Researcher: This site on the hemerythrin-like metal-binding domain-containing protein from Chromatiaceae is mostly helical, with alanines and leucines lying among charged side chains. How does a binder cover the greasy parts without stranding a charge?

The target is: MASSVAWRNRWLLGIDRLDLEHCELIELFNRVVEADPDPGRTAGTTTPTPINHRVETEQLARLEVLIEALRRHFRAEEEFLSSIGYPNYPEHMSEHALHLAELVDLLRRLKIGQEKDQLQRIDDEDLMFMRNWLVNHIAEEQRVARYYFEQLGVGATGDDRGVRYSALPRSGASAAEPPSDLP

The starting 63-residue minibinder is: MVRKEIKEIFKEHPALSFEDIEELEELAKFFGELYNSSKDSDALIVGYAIIEYLDRVKDIKKK

Structure prediction before any mutation:
């Protein structure tokens, strides 16, 4: 069974908009996983109820919200990459497009089931695919952050850049990993 | 989901690198026709991905 993702402070890029969006995406994914807060949702019910698909319908709605948040995030990230001249940023665009397409296809298949009164939960394989993709995406964006700060002349030799890192509030910094360990 | 080798071929296609809208539109049509004849779901997903990519290219060019 796919599990929720706990946020890791080591994922912070030091770029406020992207960090907030990454945090939001993790929360939205967790809401998709947690759409069934009662694991025995329909199994123990002996009375006919008109809401037998309540959990599945809620999960579908949460998936739609996640997909739209991903679309907005990818557009913001692509604008950022273009603005800083990130090398090979079309590769990022193509990865984003492919992932969105995979999720749109999942949504299409679920909606077909809904139209036939056969809506099902998102299976664990699809949830694990979504989870792993999201975590890997966030981790890979460290390379974008490294490129950005190096271009500003704030790499390992220009310590004024550390001020910008430390000027960003990191709510977990008091007990969490220091950002200086990030690649 | 989409097979790894298909994913890599899509990401490295020259039309994506050059933002050639007409070539991308022809590519989307090709994968749509491939899906219609083969029912290969990977072809459908790649077609969706090209459309998403086209929307971004067109949006960028408006700026």
């Amino acid at each position: 069974m796919a599990s929720s993702v706990a946020w890791r402070n080591r994922w912070l890029l030091g770029i406020d908009r992207l960090d907030l969006e990454h945090c939001e995406l993790i929360e939205l994914f967790n809401r998709v996983v947690e759409a069934d807060p009662d694991p025995g949702r329909t199994a123990g019910t002996t009375t006919p109820t008109p809401i037998n698909h309540r959990v599945e319908t809620e999960q579908l709605a949460r998936l739609e919200v996640l997909i739209e948040a991903l679309r907005r995030h990818f557009r913001a990230e692509e604008e950022f990459l273009s603005s800083i001249g990130y090398p090979n940023y079309p590769e990022h665009m193509s990865e984003h497009a492919l992932h969105l397409a995979e999720l749109v296809d999942l949504l299409r298949r679920l909606k077909i089931g809904q139209e036939k009164d056969q809506l099902q939960r998102i299976d664990d394989e699809d949830l694990m695919f979504m989870r792993n993709w999201l975590v890997n995406h966030i981790a890979e964006e460290q390379r974008v952050a490294r490129y950005y700060f190096e271009q500003l002349g704030v790499g390992a030799t220009g310590d004024d850049r550390g001020v910008r890192y430390s000027a960003l509030p990191r709510s977990g910094a008091s007990a969490a990993e220091p950002p200086s360990d990030l690649p | 989901m989409v097979r790894k080798e298909i994913k890599e071929i899509f990401k490295e296609h020259p039309a994506l690198s050059f933002e050639d809208i007409e070539e991308l539109e022809e590519l989307a049509k090709f994968f749509g026709e491939l899906y219609n004849s083969s029912k290969d779901s990977d072809a459908l997903i790649v077609g969706y991905a090209i459309i998403e990519y086209l929307d971004r290219v067109k949006d960028i060019k408006k700026k």

Modeller: Every structure and outcome here is computed, with no experiment behind it. Residues numbered up to 63 are the binder's, and the higher ones we discuss are the target's. Each mutant is compared with the parent, the best design so far.

Researcher: Binder Ile45 rests on the target's Ala101, Glu102 and Asp105. By your estimate, does I45H strengthen, weaken or preserve binding?

Modeller: Weakens it greatly, by this estimate. No reliable pose emerges. A polar ring probably fits poorly over Ala101.

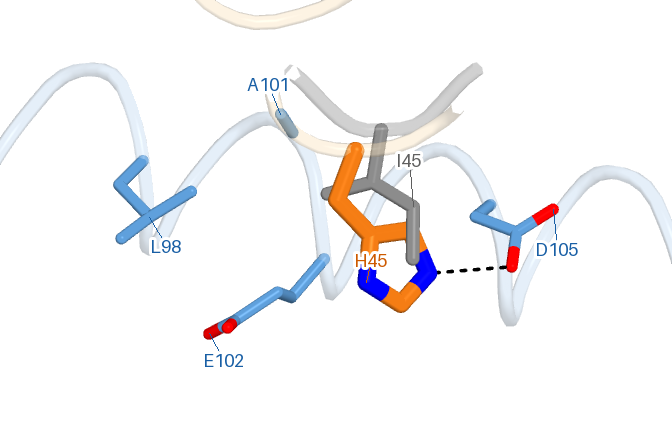
I45H near target Leu98, Ala101, Glu102 and Asp105, with the old side chain gray, the new orange and the target's residues blue. Throughout, dashed lines are the polar contacts of just the one model drawn; the discussion ignores those that don't recur across predictions.

Researcher: Arg56 forms a salt bridge with Glu78 and lies against the like-charged Arg75, while Ile60 touches Met93. Will R56L with I60F engage the target more strongly?

Modeller: No, less strongly, the prediction says, and the placement is uncertain. Losing the bridge may matter, but so may the bulkier ring.

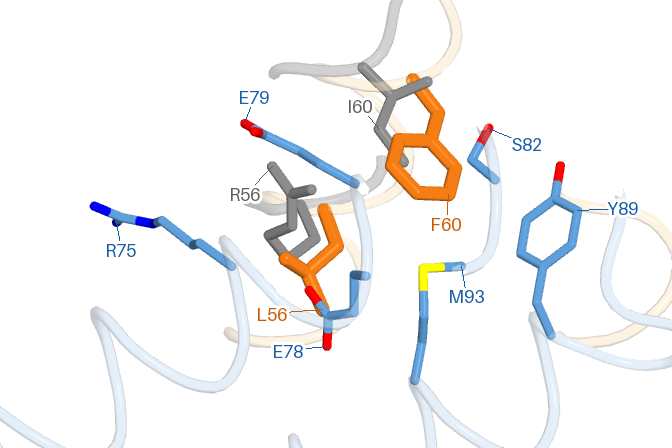
R56L and I60F near target Arg75, Glu78 and Met93.

Researcher: Phe10 lies against Ser94 and Leu98. Does F10Y weaken or strengthen the modelled grip?

Modeller: Strengthens it greatly, and this becomes the parent. Tyr10 keeps both contacts and hydrogen-bonds to the Ser94 backbone. The added hydroxyl likely anchors the ring, although contacts elsewhere also change.

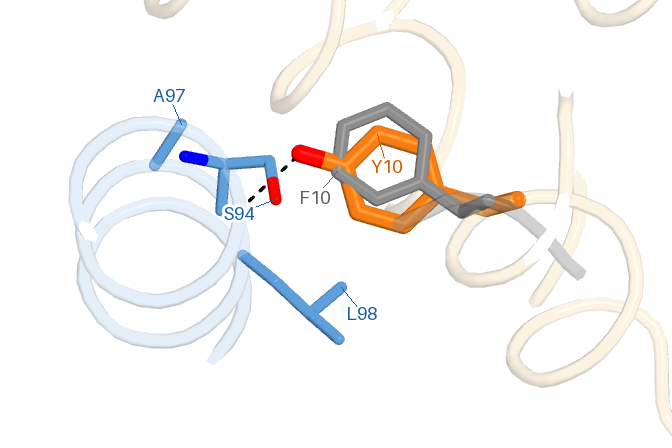
F10Y beside target Ser94, Ala97 and Leu98.

Researcher: In this parent, Lys7 pairs with Glu102 and Glu19 touches Pro90. What is your estimate for K7R with E19R?

Modeller: Much weaker predicted binding, with no dependable pose. Arginine could in principle keep the salt bridge, and the contacts don't explain the loss.

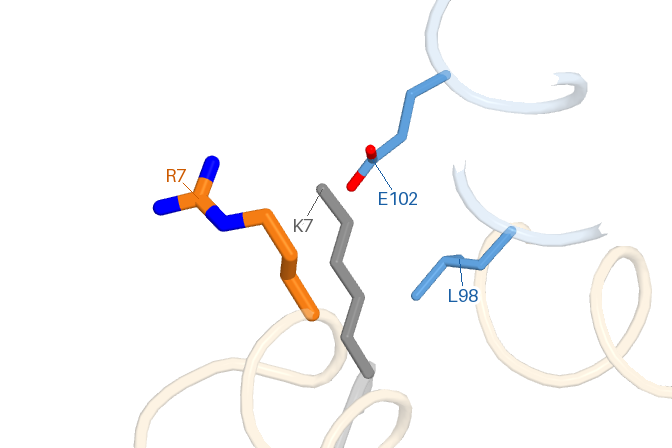
K7R, laid onto the parent's pose, near target Leu98 and Glu102.

Researcher: Glu52 bridges to Arg71 and lies on Ala97 and Leu100, and Lys63 bridges to Glu79. Will E52I with K63Q engage more strongly?

Modeller: Yes, more strongly in the model, so both carry forward. Ile52 covers Ala97, Leu100 and now Ala101, while Gln63 only grazes Glu79. Hydrocarbon probably suits that nonpolar patch better than a carboxylate does, though neither swap is tested alone.

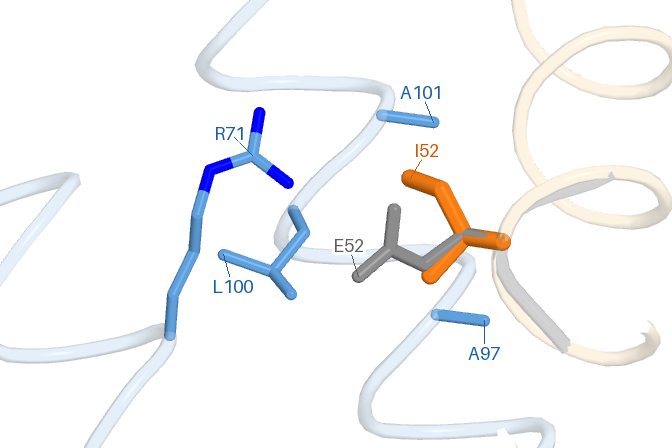
E52I among target Arg71, Ala97, Leu100 and Ala101.

Researcher: Leu44 touches Arg108, and Ala49 sits on Ala97 and Leu98. Do L44Y and A49V loosen or tighten the grip?

Modeller: They are predicted to loosen it greatly. Tyr44 adds Val104 and Asp105, but Val49 loses Leu98, the binder shifts, and Tyr10's hydrogen bond goes. Branched valine may wedge the helices apart.

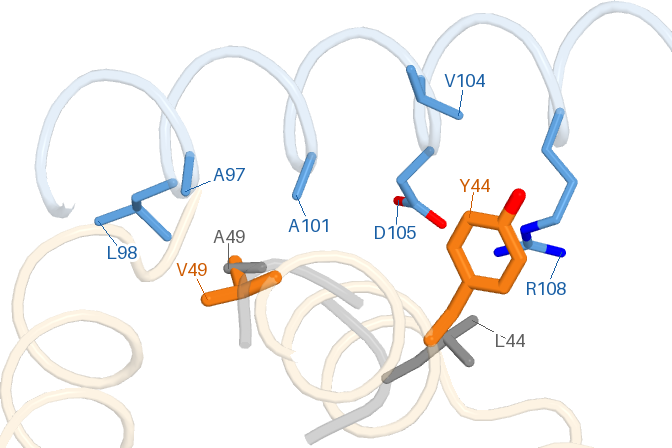
A49V and L44Y near target Ala97, Leu98, Val104, Asp105 and Arg108.

Researcher: Tyr10 holds Ser94 and Leu98, and Arg56 pairs with Glu78. Do Y10L and R56Q strengthen, weaken or preserve binding?

Modeller: Weaken it sharply, by this estimate. Leu10 retains only its packing against Ser94, and the pose moves. Gln56 hydrogen-bonds to Glu78 and the Met93 backbone, apparently too little to replace both an anchored ring and a charge pair.

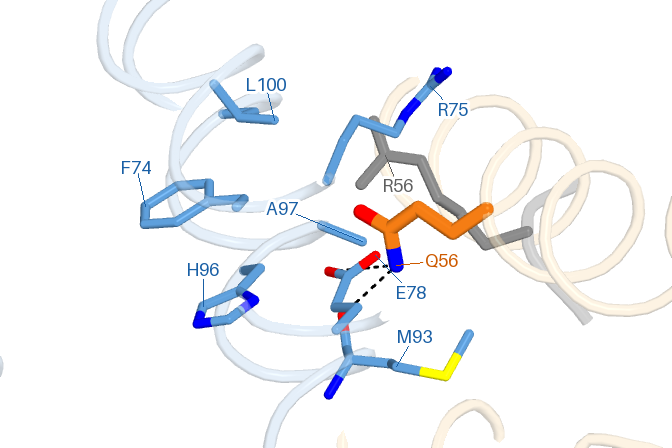
R56Q near target Arg75, Glu78 and Met93.

Researcher: Leu44 meets Arg108, and Ile60 meets Met93. Will L44Y with I60A engage more strongly?

Modeller: No, less strongly, as modelled. Tyr44 reaches Asp105 as well as Arg108, but Ala60 leaves Met93 and just brushes Tyr89. Uncovering the methionine is a plausible cost, though the tyrosine may contribute.

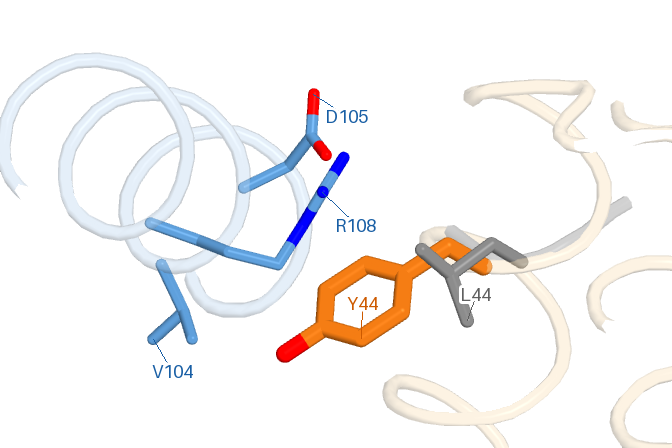
L44Y beside target Val104, Asp105 and Arg108.

Researcher: Tyr53 spans Pro90, Met93 and Ser94. What does Y53H do to the grip?

Modeller: Weakens it, in the prediction. His53 keeps Met93 and Ser94 but misses Pro90, suggesting that the smaller, more polar ring covers too little.

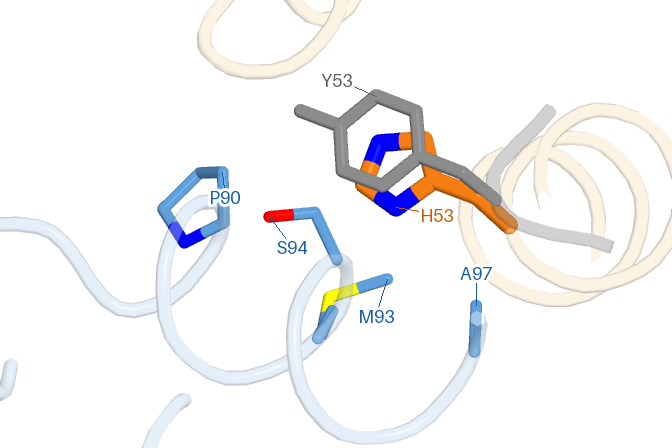
Y53H near target Pro90, Met93 and Ser94.

Researcher: Tyr10 and Tyr53 both touch Ser94, with one also on Leu98 and the other on Pro90 and Met93. What is your estimate for Y10Q with Y53L?

Modeller: A large loss of predicted binding. Gln10 scarcely reaches Ser94, Leu53 keeps only Met93, and the binder slides. This stretch seems to need broad rings.

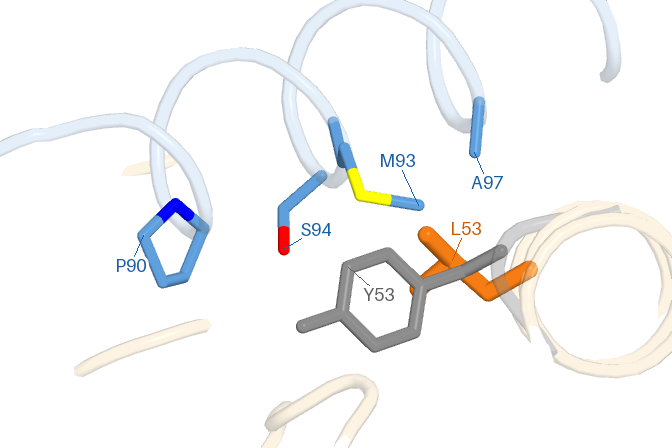
Y53L near target Pro90, Met93 and Ser94.

Researcher: Leu44 rests on Arg108, and Val46 skims Leu98. Will L44F with V46T engage more strongly?

Modeller: No, the computed binding is weaker. Phe44 adds Val104 and Asp105, while Thr46 has no lasting target contact. Threonine might unsettle the binder's own helix, but the contacts give no clear cause.

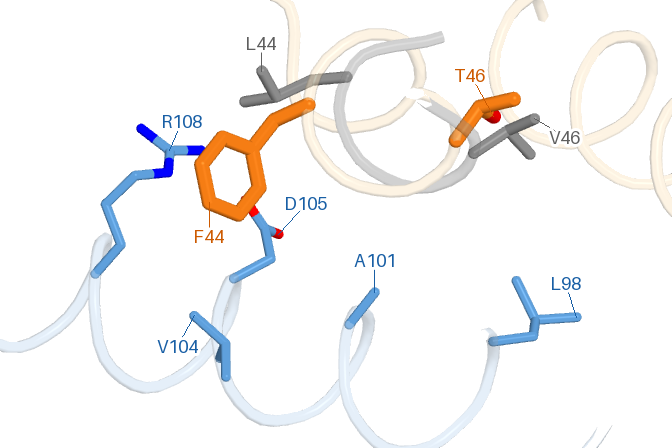
L44F and V46T near target Leu98, Val104, Asp105 and Arg108.

Researcher: Leu16 touches Ser94, and Val57 grazes Met93. Do L16V and V57S weaken or strengthen the grip?

Modeller: They are expected to weaken it. Val16 loses the target, and Ser57 still only grazes Met93. Trimming both side chains may thin the packing at this edge.

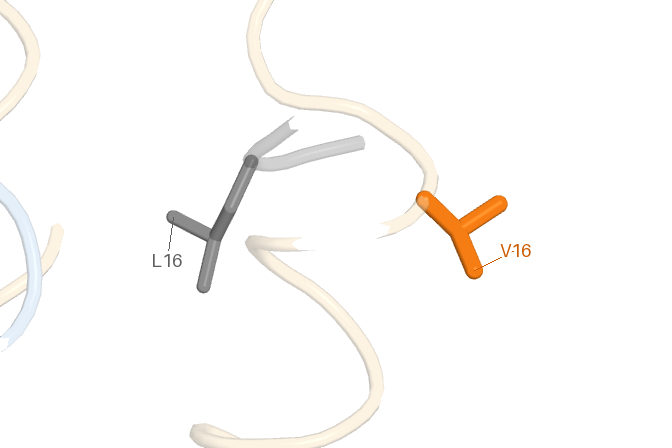
L16V, with the old binder laid onto the new pose and no target residue close enough to draw.

Researcher: Neither Ile9 nor Pro14 touches the target consistently. Do I9F and P14M strengthen, weaken or preserve binding?

Modeller: Strengthen it, by this estimate, and both join the parent. Phe9 stays off the target, Met14 reaches Ser94, and the binder's Met1 settles on Glu102, Asp126 and Phe129. Removing proline might also steady the first helix, but the credit can't be divided.

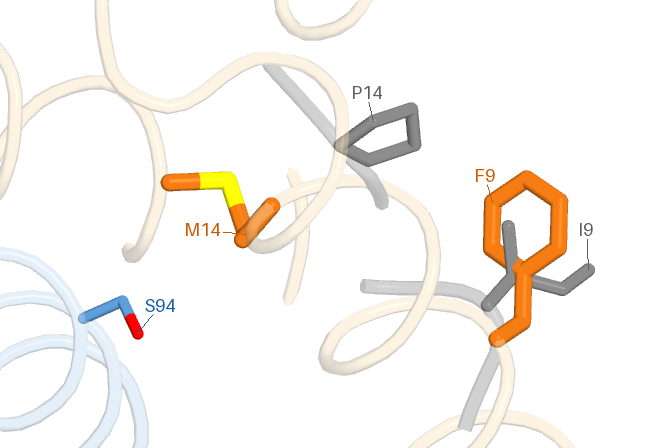
P14M and I9F near target Ser94, with the old binder laid onto the new pose.

Researcher: Phe18 now lies on Pro90 and Glu91, and Ile60 on Glu78 and Met93. Will F18G with I60L engage more strongly?

Modeller: No, about as strongly in the model, so the parent stays. Gly18 loses its contacts, while Leu60 keeps Met93 and meets Glu79 and Ser82. Either both swaps are tolerated or they offset each other.

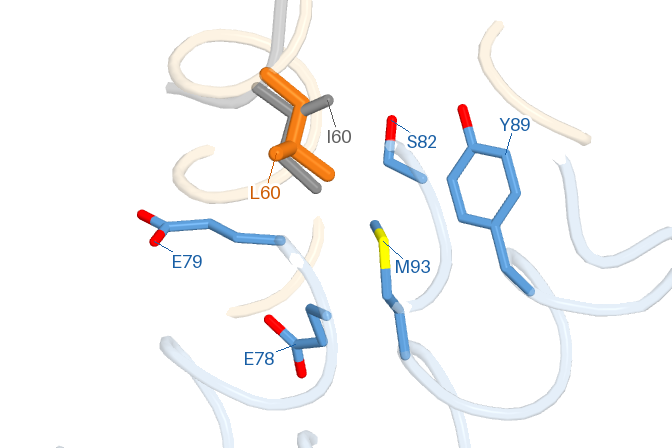
I60L among target Glu78, Glu79, Ser82 and Met93.

Researcher: Ala49 sits on Ala97 and Leu98, and Ile52 on Ala97, Leu100 and Ala101. How do A49F and I52M affect the grip?

Modeller: They weaken the predicted grip greatly. Phe49 adds Ser94 and Met52 adds Val104, yet Tyr10 loses its backbone hydrogen bond. Bulk at 49 may crowd that anchor.

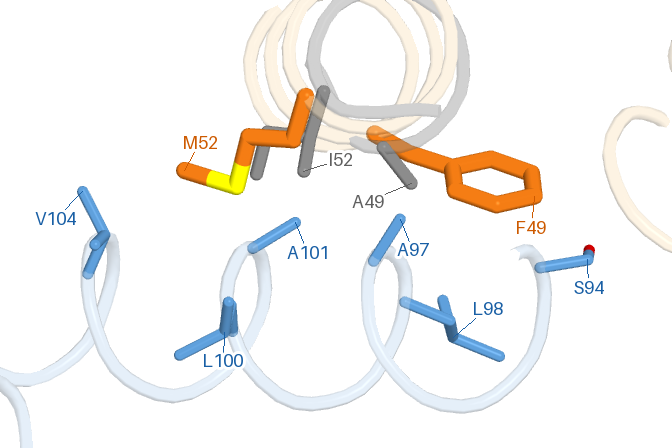
I52M and A49F near target Ser94, Ala97, Leu98, Leu100, Ala101 and Val104.

Researcher: With Leu44 on Arg108 and Ala49 on Ala97 and Leu98, what is your estimate for L44F with A49V?

Modeller: Much weaker binding, as computed. Phe44 gains Val104 and Asp105, but Val49 loses Leu98, the pose shifts and Met1 lets go. Every mutant enlarging Ala49 falls steeply, which suggests a tight space, though each carries another swap.

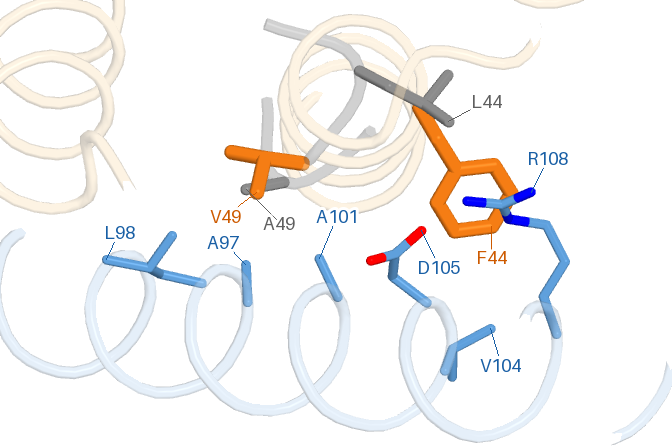
L44F and A49V near target Ala97, Leu98, Val104, Asp105 and Arg108.

Researcher: Which design comes out best?

Modeller: The one carrying I9F, F10Y, P14M, E52I and K63Q. Its interface is confidently modelled, and its predicted binding is far better than at the start.

Its sequence is: MVRKEIKEFYKEHMALSFEDIEELEELAKFFGELYNSSKDSDALIVGYAIIIYLDRVKDIKKQ

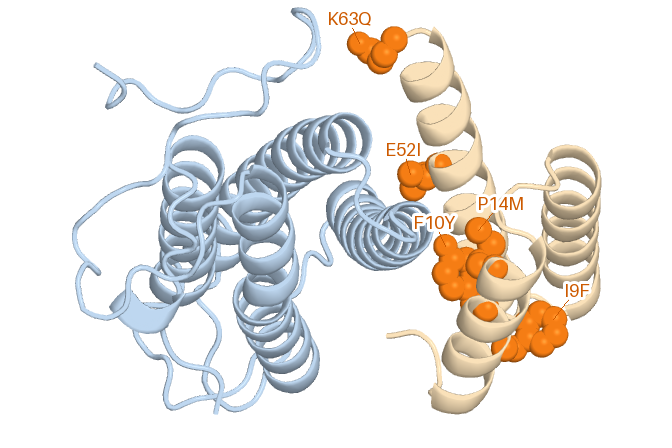
The final complex, with the target pale blue, the binder pale orange and side chains that differ from the start as orange spheres.

Researcher: So what does this target want from a binder?

Modeller: The predictions favor close, largely nonpolar packing along the target's Met93 to Val104 stretch. On the binder, single swaps support tyrosine at 10 to bond with the Ser94 backbone, isoleucine at 45 over Ala101, and tyrosine at 53 to reach Pro90. Paired swaps suggest, less firmly, a small alanine at 49, isoleucine at 52, isoleucine or leucine at 60 against Met93, and methionine at 14, accompanied by Phe9. Charges seem best placed at the rim, with Arg56 facing Glu78 and Lys7 facing Glu102.

The predictions disfavor histidine at 45 or 53, losing the ring at 10, and bulk at 49. Aromatics at 44 touch more of the target, yet no mutant carrying one improves, so extra contact alone is a poor guide.